Target: RNA-binding protein from Enterobacteriaceae

Target sequence: MCQLRVRVLLADNREELLDEVTHIACDADKVTISRLFEADRELFGFEIKEIDCMHSRVLVTPRAAG

Starting binder sequence: SGEAEAEASVAKLSEAQMDKMMRRYKKGVSIAREANKRAGLEKSVKVLEEIDRMIDEFKGASEKEKRRISVDMKLFMRKNRRHANFYQIHINQ

Folding the sequences together gives this model.
């Protein structure tokens, strides 16, 4: 099984690809992505949209307005 | 170079940050070793056992050695991308 990759969908149809991800924490108001020996990336207003275990991929998107 | 990038990445971390990271990695590695062992994925088990040895060596090391081991681990995991997988996903309320 390959190392986890995370796609972050940003504004303006841009995507950020984060590799070497070791940990993802999804809280009510943020998603925290931890990469190997890197400072944590906190994404406020985001949620995990999709987990694809077969391809070791996670999609992280802004939460829908609610 | 890949080595220079890894050294720069680790150089930004305090010893306390490296300690916290390694404690988390130890937990992930333990879970991944068992899962891969149960699935019969022998290459992944051997790679994860090497990572576990590095984490154990880290625990008793001076700060200078902790930085060296962290760089070595980062490089080892890059060399073994197909087998060095121990990520965790936590979904909280």
């Amino acid at each position: 099984m390959c190392q986890l990759r995370v796609r972050v969908l940003l504004a303006d149809n841009r995507e950020e690809l984060l590799d070497e991800v070791t940990h993802i924490a999804c809280d009510a108001d943020k998603v925290t992505i931890s990469r190997l020996f890197e400072a944590d990336r906190e994404l406020f207003g985001f949620e995990i949209k999709e987990i694809d275990c077969m391809h070791s991929r996670v999609l992280v998107t802004p939460r829908a307005a609610g | 170079s890949g080595e220079a990038e890894a050294e720069a990445s680790v150089a930004k971390l305090s010893e306390a940050q490296m300690d916290k990271m390694m404690r988390r990695y130890k937990k992930g590695v333990s879970i991944a070793r068992e899962a891969n062992k149960r699935a019969g994925l022998e290459k992944s088990v051997k790679v994860l056992e090497e990572i576990d040895r590095m984490i154990d060596e880290f625990k008793g090391a001076s700060e200078k050695e902790k930085r060296r081991i962290s760089v070595d681990m980062k490089l080892f995991m890059r060399k073994n991308r197909r087998h060095a997988n121990f990520y965790q996903i936590h979904i909280n309320q």

Everything below, structures and outcomes alike, is computed; nothing has been measured.

### Trial 1: position 87

Position 87 lies in the binder's loop just before its only strand. What does p.Tyr87Trp do to the starting design?

Prediction: the replacement is expected to enhance affinity. Tyr87 packs against the target's Leu4 and Thr22. Trp87 keeps both contacts, adds Met1, and its side chain hydrogen-bonds to the backbone of Cys2. A likely reason is that the larger aromatic side chain covers more of the target while still offering a polar group. The gain outweighs some losses nearby, including a salt bridge from the binder's Lys74 to the target's Glu20. The parent sequence now carries Trp87.

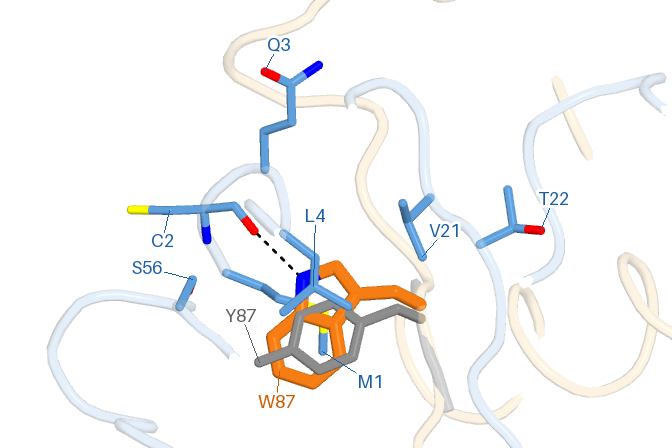
Close-up of p.Tyr87Trp, with the old side chain gray, the new one orange and target residues including Met1, Cys2, Leu4 and Thr22 blue. Each close-up shows one of several predicted models, with close polar atoms joined by dashes; the text counts only contacts that most of the models share.

### Trial 2: positions 24, 25, 77 and 92

Two of these residues sit on helix 2, one on helix 4 and one on the strand. How does the parent sequence respond to p.Arg24Ser, p.Tyr25Asn, p.Met77Val and p.Asn92Gln together?

Prediction: computed binding goes down. Arg24 packs on the target's His23, hydrogen-bonds to Ser34 and forms a salt bridge with Asp40; Ser24 keeps only a faint touch on His23. Tyr25 packs on Thr22, Leu36 and Phe37 and hydrogen-bonds to Phe37's backbone, while Asn25 hardly reaches the last two. Val77 still packs on Leu36, and Gln92 keeps its backbone pairing with Cys26. The two shortened helix 2 side chains may explain the drop, but the trial cannot separate them. None of the four is carried forward.

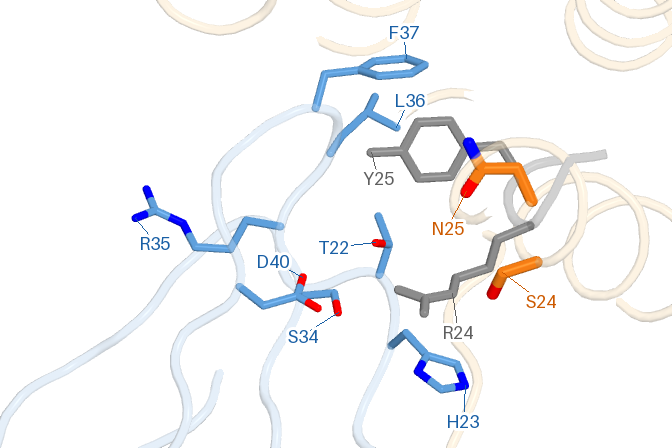
Close-up of p.Arg24Ser and p.Tyr25Asn near the target's His23, Ser34, Leu36, Phe37 and Asp40.

### Trial 3: position 24

What if helix 2 receives only p.Arg24Leu?

Prediction: binding is weaker in the model. Leu24 still packs on the target's His23, but the hydrogen bond to Ser34 and the salt bridge with Asp40 are gone. An uncharged side chain cannot pair with an aspartate, which probably accounts for part of the loss. The binder's Ser9 also gives up its hydrogen bonds to Phe37's backbone and to Glu38. Arg24 stays in the parent sequence.

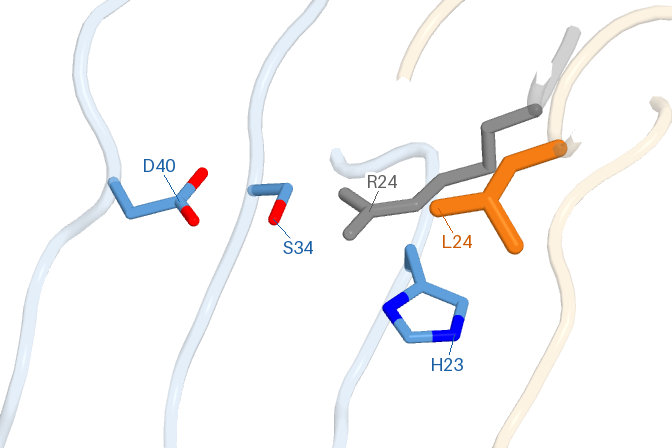
Close-up of p.Arg24Leu beside the target's His23, Ser34 and Asp40.

### Trial 4: position 86

Residue 86 is in the same loop as Trp87. What follows from p.Phe86Lys?

Prediction: the replacement is expected to reduce affinity greatly. Phe86 packs on the target's Thr22. With Lys86, the model no longer places the binder on the target with any confidence, so there are no new contacts to compare. One plausible reason is that a charged, flexible side chain is a poor substitute for a nonpolar aromatic ring. Phe86 is retained.

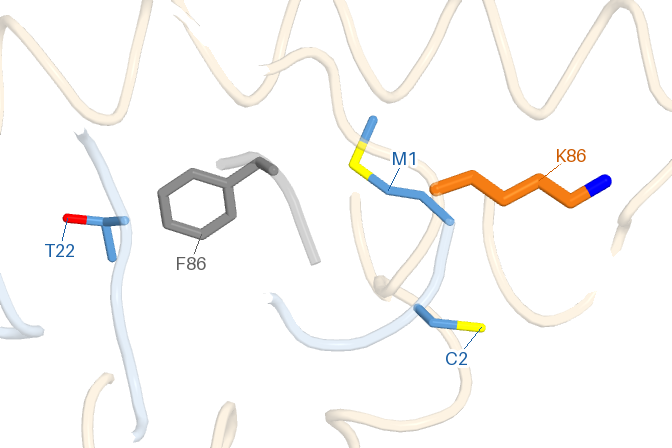
Close-up of p.Phe86Lys, laid onto the earlier design's pose, near the target's Met1, Cys2 and Thr22.

### Trial 5: positions 22, 74, 82 and 86

This set spans helix 2, helix 4 and the loop after it: p.Met22Tyr, p.Lys74Thr, p.Arg82Phe and p.Phe86Ser. Where does it leave the parent sequence?

Prediction: the set is predicted to destabilize the complex severely, and no trustworthy arrangement emerges. In the parent sequence, Met22 packs on the target's Phe37, and Phe86 on Thr22. Lys74 packs on Leu36 and Phe37, hydrogen-bonds to Leu36's backbone and pairs with Glu38. Arg82 only grazes Met1. Thr74 has no charge to offer Glu38, and Ser86 no ring to offer Thr22, so either could contribute; the share of each is unknown. All four are dropped.

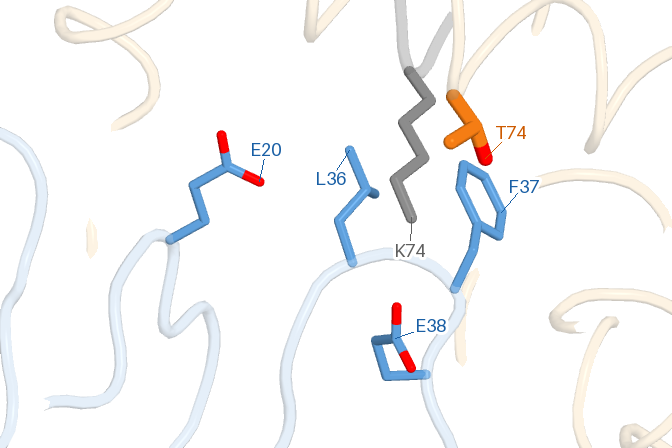
Close-up of p.Lys74Thr near the target's Glu20, Leu36, Phe37 and Glu38.

### Trial 6: positions 25, 73, 87 and 91

Would the parent sequence tolerate p.Tyr25His, p.Met73His, p.Trp87Ser and p.Ile91Met, spread over two helices, the loop and the strand?

Prediction: computed binding goes down sharply, again without a reliable pose. Tyr25 and Met73 both pack on the target's Phe37, and Trp87 covers Met1, Leu4 and Thr22. Ile91, by contrast, makes only light contact with Cys26 and Ile51. Losing the large aromatic side chain at 87 is a reasonable suspect, though the four changes cannot be told apart. The parent sequence is unchanged.

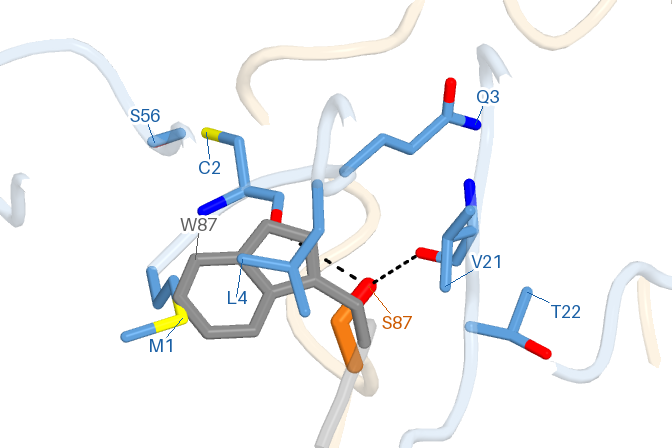
Close-up of p.Trp87Ser near the target's Met1, Cys2, Leu4, Thr22 and Ser56.

### Trial 7: positions 70, 85, 87 and 90

Here p.Ser70Met falls on helix 4, p.Asn85Gly and p.Trp87Phe in the loop, and p.His90Asn on the strand. What is their joint effect?

Prediction: the modelled complex binds less well. Met70 still packs on the target's Phe37, and Asn90 keeps its hydrogen bonds to His23, Ile24 and Cys26. Gly85 bonds to Met1 through its backbone but loses the side-chain packing on Met1, Cys2 and Gln3. Phe87 keeps Trp87's packing but not its hydrogen bond to Cys2's backbone. Less side-chain contact in the loop could explain the result, without showing which replacement matters most. None is kept.

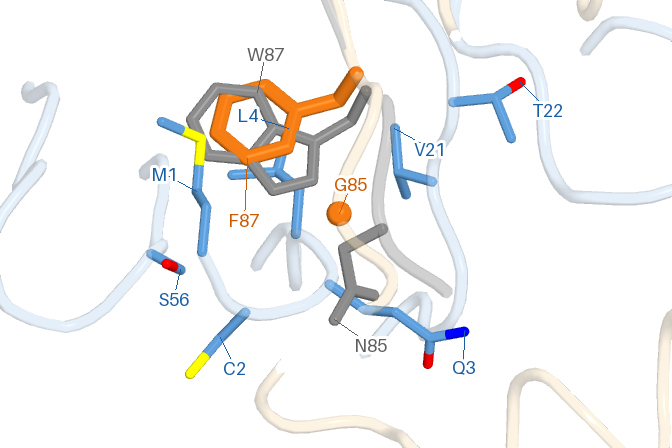
Close-up of p.Asn85Gly and p.Trp87Phe near the target's Met1, Cys2, Gln3, Leu4 and Thr22.

### Trial 8: position 87

And p.Trp87Phe by itself?

Prediction: affinity is expected to fall by a large margin, further than it does in the previous group. Phe87 still packs on the target's Met1, Leu4 and Thr22; what disappears is the hydrogen bond to Cys2's backbone. Phenylalanine has no polar group on its ring, so that missing bond is the likeliest reason. A regained salt bridge between the binder's Lys74 and the target's Glu20 does not compensate. Trp87 remains.

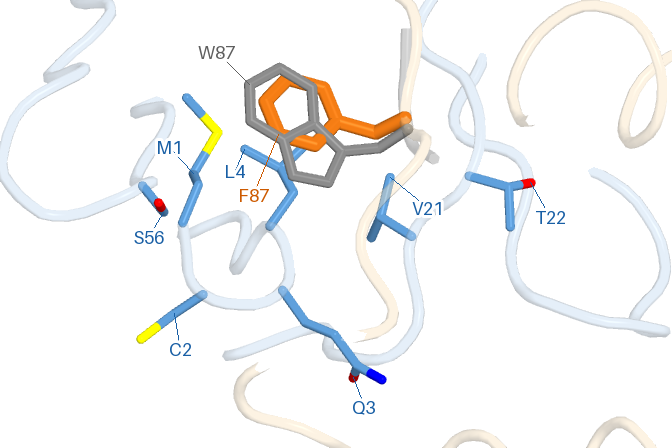
Close-up of p.Trp87Phe near the target's Met1, Cys2, Leu4 and Thr22.

### Trial 9: position 25

On helix 2, p.Tyr25Phe removes a single hydroxyl group. How much does that matter?

Prediction: the replacement is predicted to destabilize the complex strongly, and the binder's placement becomes unreliable. Tyr25 packs on the target's Thr22, Leu36 and Phe37 and hydrogen-bonds to Phe37's backbone. Phenylalanine can offer the ring but not that hydrogen bond, which probably contributes to the loss. Tyr25 stays.

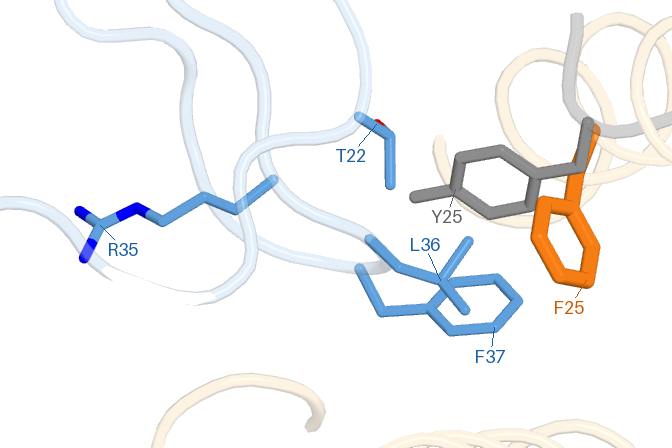
Close-up of p.Tyr25Phe near the target's Thr22, Arg35, Leu36 and Phe37.

### Trial 10: positions 9, 13, 21 and 78

What do p.Ser9Thr, p.Leu13Ser, p.Met21His and p.Arg78Lys do together, across helices 1, 2 and 4 and an intervening loop?

Prediction: binding is far weaker in the model. Ser9's hydrogen bonds to the target's Phe37 backbone and Glu38 vanish, as do Leu13's packing on Phe37 and Arg78's salt bridge with Glu20. His21 exchanges its packing on Phe37 and Glu38 for a hydrogen bond to Asp40. Swapping nonpolar side chains for polar ones beside Phe37 may be part of the cause, but no single change can be blamed. The parent sequence keeps its original residues.

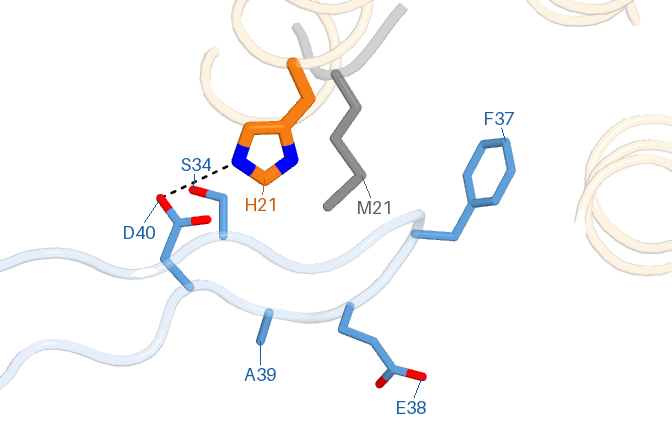
Close-up of p.Met21His near the target's Phe37, Glu38, Ala39 and Asp40.

### Trial 11: position 73

Helix 4 now receives p.Met73Gln alone. Does the parent sequence cope?

Prediction: computed binding goes down by a wide margin. Met73 packs on the target's Phe37, whereas Gln73 scarcely meets it. A polar side chain suits an aromatic ring less well than a nonpolar one, a likely factor here. Tyr25 also loses its packing on Thr22 and its hydrogen bond to Phe37's backbone. Met73 is retained.

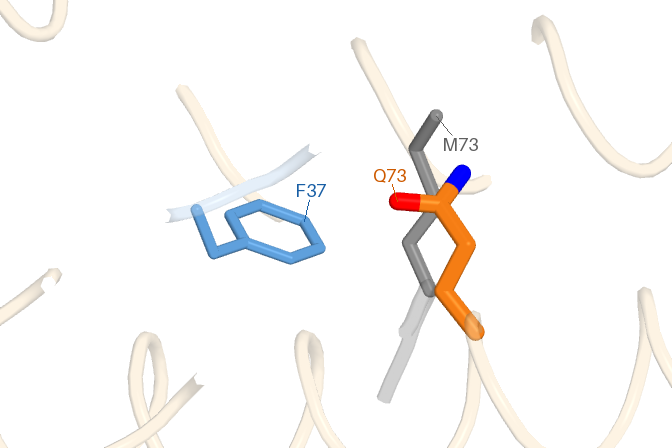
Close-up of p.Met73Gln beside the target's Phe37.

### Trial 12: positions 5, 25, 73 and 78

p.Tyr25Phe returns, this time with p.Glu5Asp on helix 1 and p.Met73Phe and p.Arg78Tyr on helix 4. What now?

Prediction: the group is expected to reduce affinity, though less drastically than p.Tyr25Phe alone. Phe25 keeps its packing but again lacks the hydrogen bond to the target's Phe37 backbone. Phe73 still packs on Phe37. Tyr78 has no charge to replace Arg78's salt bridge with Glu20, a plausible contributor. The contacts do not settle why the group fares better than the single change. Nothing is carried forward.

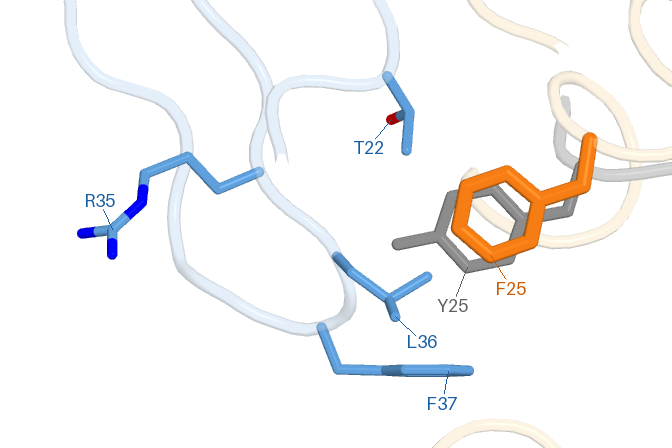
Close-up of p.Tyr25Phe near the target's Thr22, Arg35, Leu36 and Phe37.

### Trial 13: positions 21, 53, 85 and 87

How does the parent sequence fare with p.Met21Ile on helix 2, p.Arg53Lys on helix 3, and p.Asn85Val and p.Trp87Tyr in the loop?

Prediction: the group is predicted to stabilize the complex. Tyr87 packs on the target's Gln3, Leu4, Thr22 and Ser56, hydrogen-bonds to Ser56, and bonds to Gln3 through its backbone. Ile21 still packs on Phe37, residue 53 meets no target residue, and Val85 touches Cys2 and Gln3 only lightly, giving up Asn85's bond to Met1's backbone. Tyrosine's mix of ring and hydroxyl may help here, but the credit belongs to the group. All four replacements enter the parent sequence.

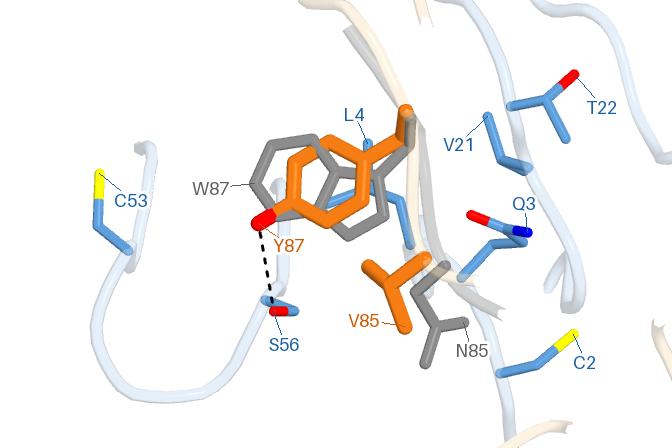
Close-up of p.Asn85Val and p.Trp87Tyr near the target's Cys2, Gln3, Leu4, Thr22 and Ser56.

### Trial 14: position 25

What does p.Tyr25Lys do on helix 2?

Prediction: affinity is expected to drop heavily, with no dependable pose. Tyr25 packs on the target's Thr22, Leu36 and Phe37 and hydrogen-bonds to Phe37's backbone. Lysine has no aromatic ring to set against these residues, which probably matters. Tyr25 is kept.

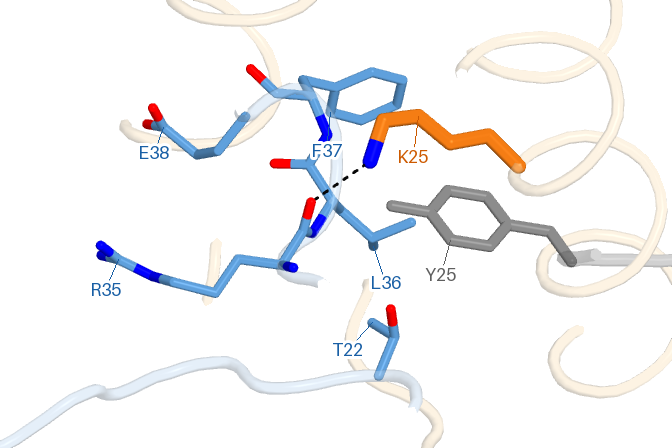
Close-up of p.Tyr25Lys near the target's Thr22, Leu36, Phe37 and Glu38.

### Trial 15: positions 23, 30, 41 and 87

Three of these positions, 23, 30 and 41, lie away from the target. What comes of p.Arg23Glu, p.Ser30Asn, p.Leu41Glu and p.Tyr87His?

Prediction: the complex is much less stable in the model. His87 still packs on the target's Gln3, Leu4 and Thr22 but loses both hydrogen bonds, to Gln3 and Ser56, and the packing on Ser56. That reduced contact may contribute; any effect of the other three is invisible in the contacts. The parent sequence stands.

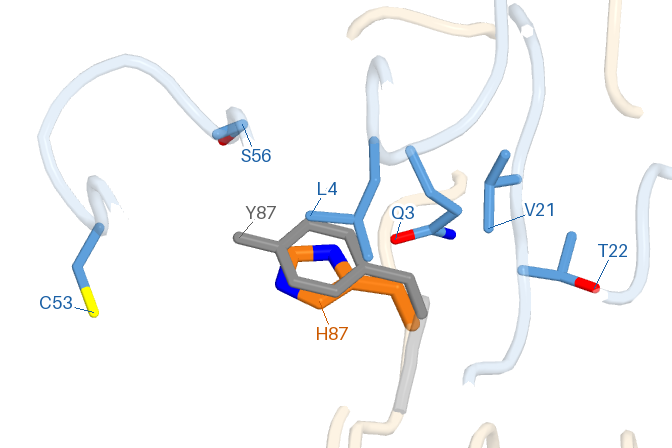
Close-up of p.Tyr87His near the target's Gln3, Leu4, Thr22 and Ser56.

### Trial 16: positions 2, 23, 85 and 87

p.Tyr87His appears again, now with p.Gly2Glu, p.Arg23Glu and p.Val85Asn. Is the answer any different?

Prediction: no; computed binding again falls steeply. His87 shows the same losses at the target's Gln3 and Ser56. Asn85 packs on Cys2, while positions 2 and 23 have no target contact before or after. The smaller, more polar ring at 87 is a possible cause in both groups, though neither isolates it. All four are discarded.

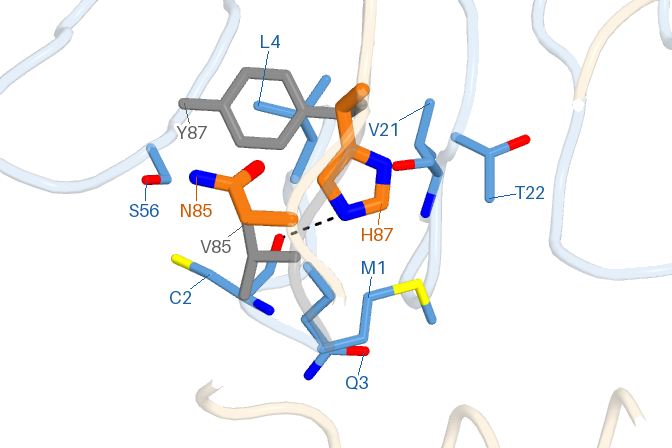
Close-up of p.Val85Asn and p.Tyr87His near the target's Cys2, Gln3, Leu4, Thr22 and Ser56.

### Trial 17: positions 20, 24, 85 and 88

What is the combined effect of p.Lys20Gly and p.Arg24Gln on helix 2, p.Val85Trp in the loop and p.Gln88Met on the strand?

Prediction: binding is expected to be far weaker. Trp85 gains packing on the target's Cys2, Gln3, Glu20 and Leu36, and Met88 keeps its backbone pairing with Thr22 and Ile24. However, Gly20 and Gln24 both lose salt bridges with Asp40, and Gln24 also loses Ser34. Removing two positive charges near an aspartate is a likely contributor, not a proven one. The parent sequence is unaltered.

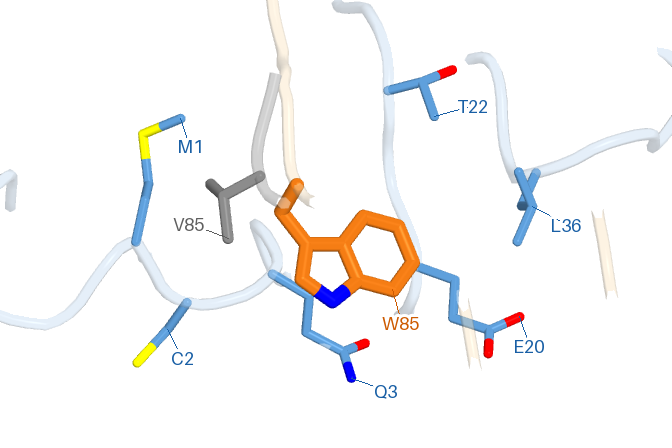
Close-up of p.Val85Trp near the target's Cys2, Gln3, Glu20 and Leu36.

### Trial 18: position 87

Finally for the loop, what does p.Tyr87Leu do alone?

Prediction: the replacement is predicted to weaken binding greatly. Leu87 packs only on the target's Thr22, losing Gln3, Leu4 and Ser56 along with both hydrogen bonds. Leucine is nonpolar but has neither ring nor hydroxyl, which fits the loss. New bonds from the binder's Ser9 and Lys74 do not make up for it. Tyr87 stays.

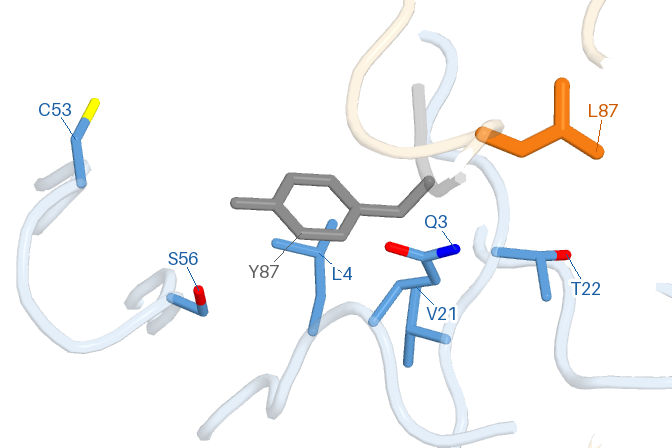
Close-up of p.Tyr87Leu near the target's Gln3, Leu4, Thr22 and Ser56.

### The overall best

The best design is the one formed in trial 13, and its predicted binding is far stronger than the starting design's. Because position 87 has returned to tyrosine, it differs from the start only by p.Met21Ile, p.Arg53Lys and p.Asn85Val.

Best binder sequence: SGEAEAEASVAKLSEAQMDKIMRRYKKGVSIAREANKRAGLEKSVKVLEEIDKMIDEFKGASEKEKRRISVDMKLFMRKNRRHAVFYQIHINQ

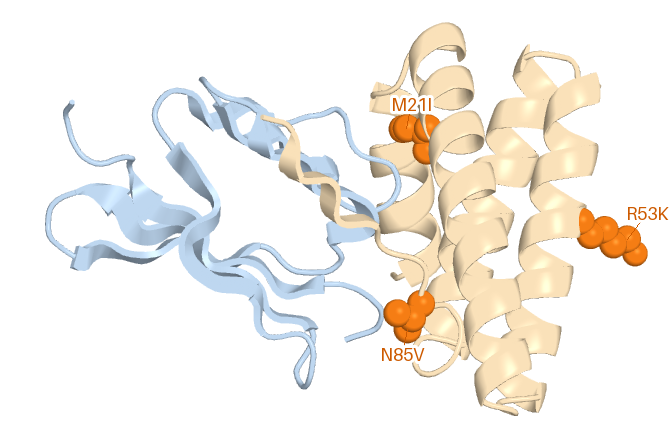
The whole final complex, with the target pale blue, the binder pale orange and the side chains that differ from the start shown as orange spheres.

### What this target wants from a binder

The predictions favor a nonpolar surface around the target's Phe37, built from Val10, Leu13, Ile21, Met22 and Met73. Position 73 gives the clearest evidence: glutamine alone is very costly. At 21, isoleucine is acceptable within a successful group, but its own effect is untested.

Position 25 favors tyrosine, whose ring and hydroxyl both seem useful; phenylalanine and lysine each fail badly alone. Position 24 favors arginine, which reaches His23, Ser34 and Asp40; leucine alone is worse. Lys20 also pairs with Asp40, but was changed only within a group.

In the loop, position 86 favors phenylalanine over lysine. Position 87 favors an aromatic side chain that can also hydrogen-bond: tryptophan or tyrosine, depending on the surrounding sequence. Phenylalanine and leucine are poor there alone, and histidine appears only in losing groups. Val85 belongs to the best design, yet its separate value is unknown.

The binder's strand pairs through its backbone with the target's Thr22, Ile24 and Cys26, an arrangement worth preserving. Above all, the predictions advise against polar replacements facing Phe37, against losing the positive charge near Asp40, and against assuming that extra packing, as with Trp85, will rescue a group that gives up other contacts.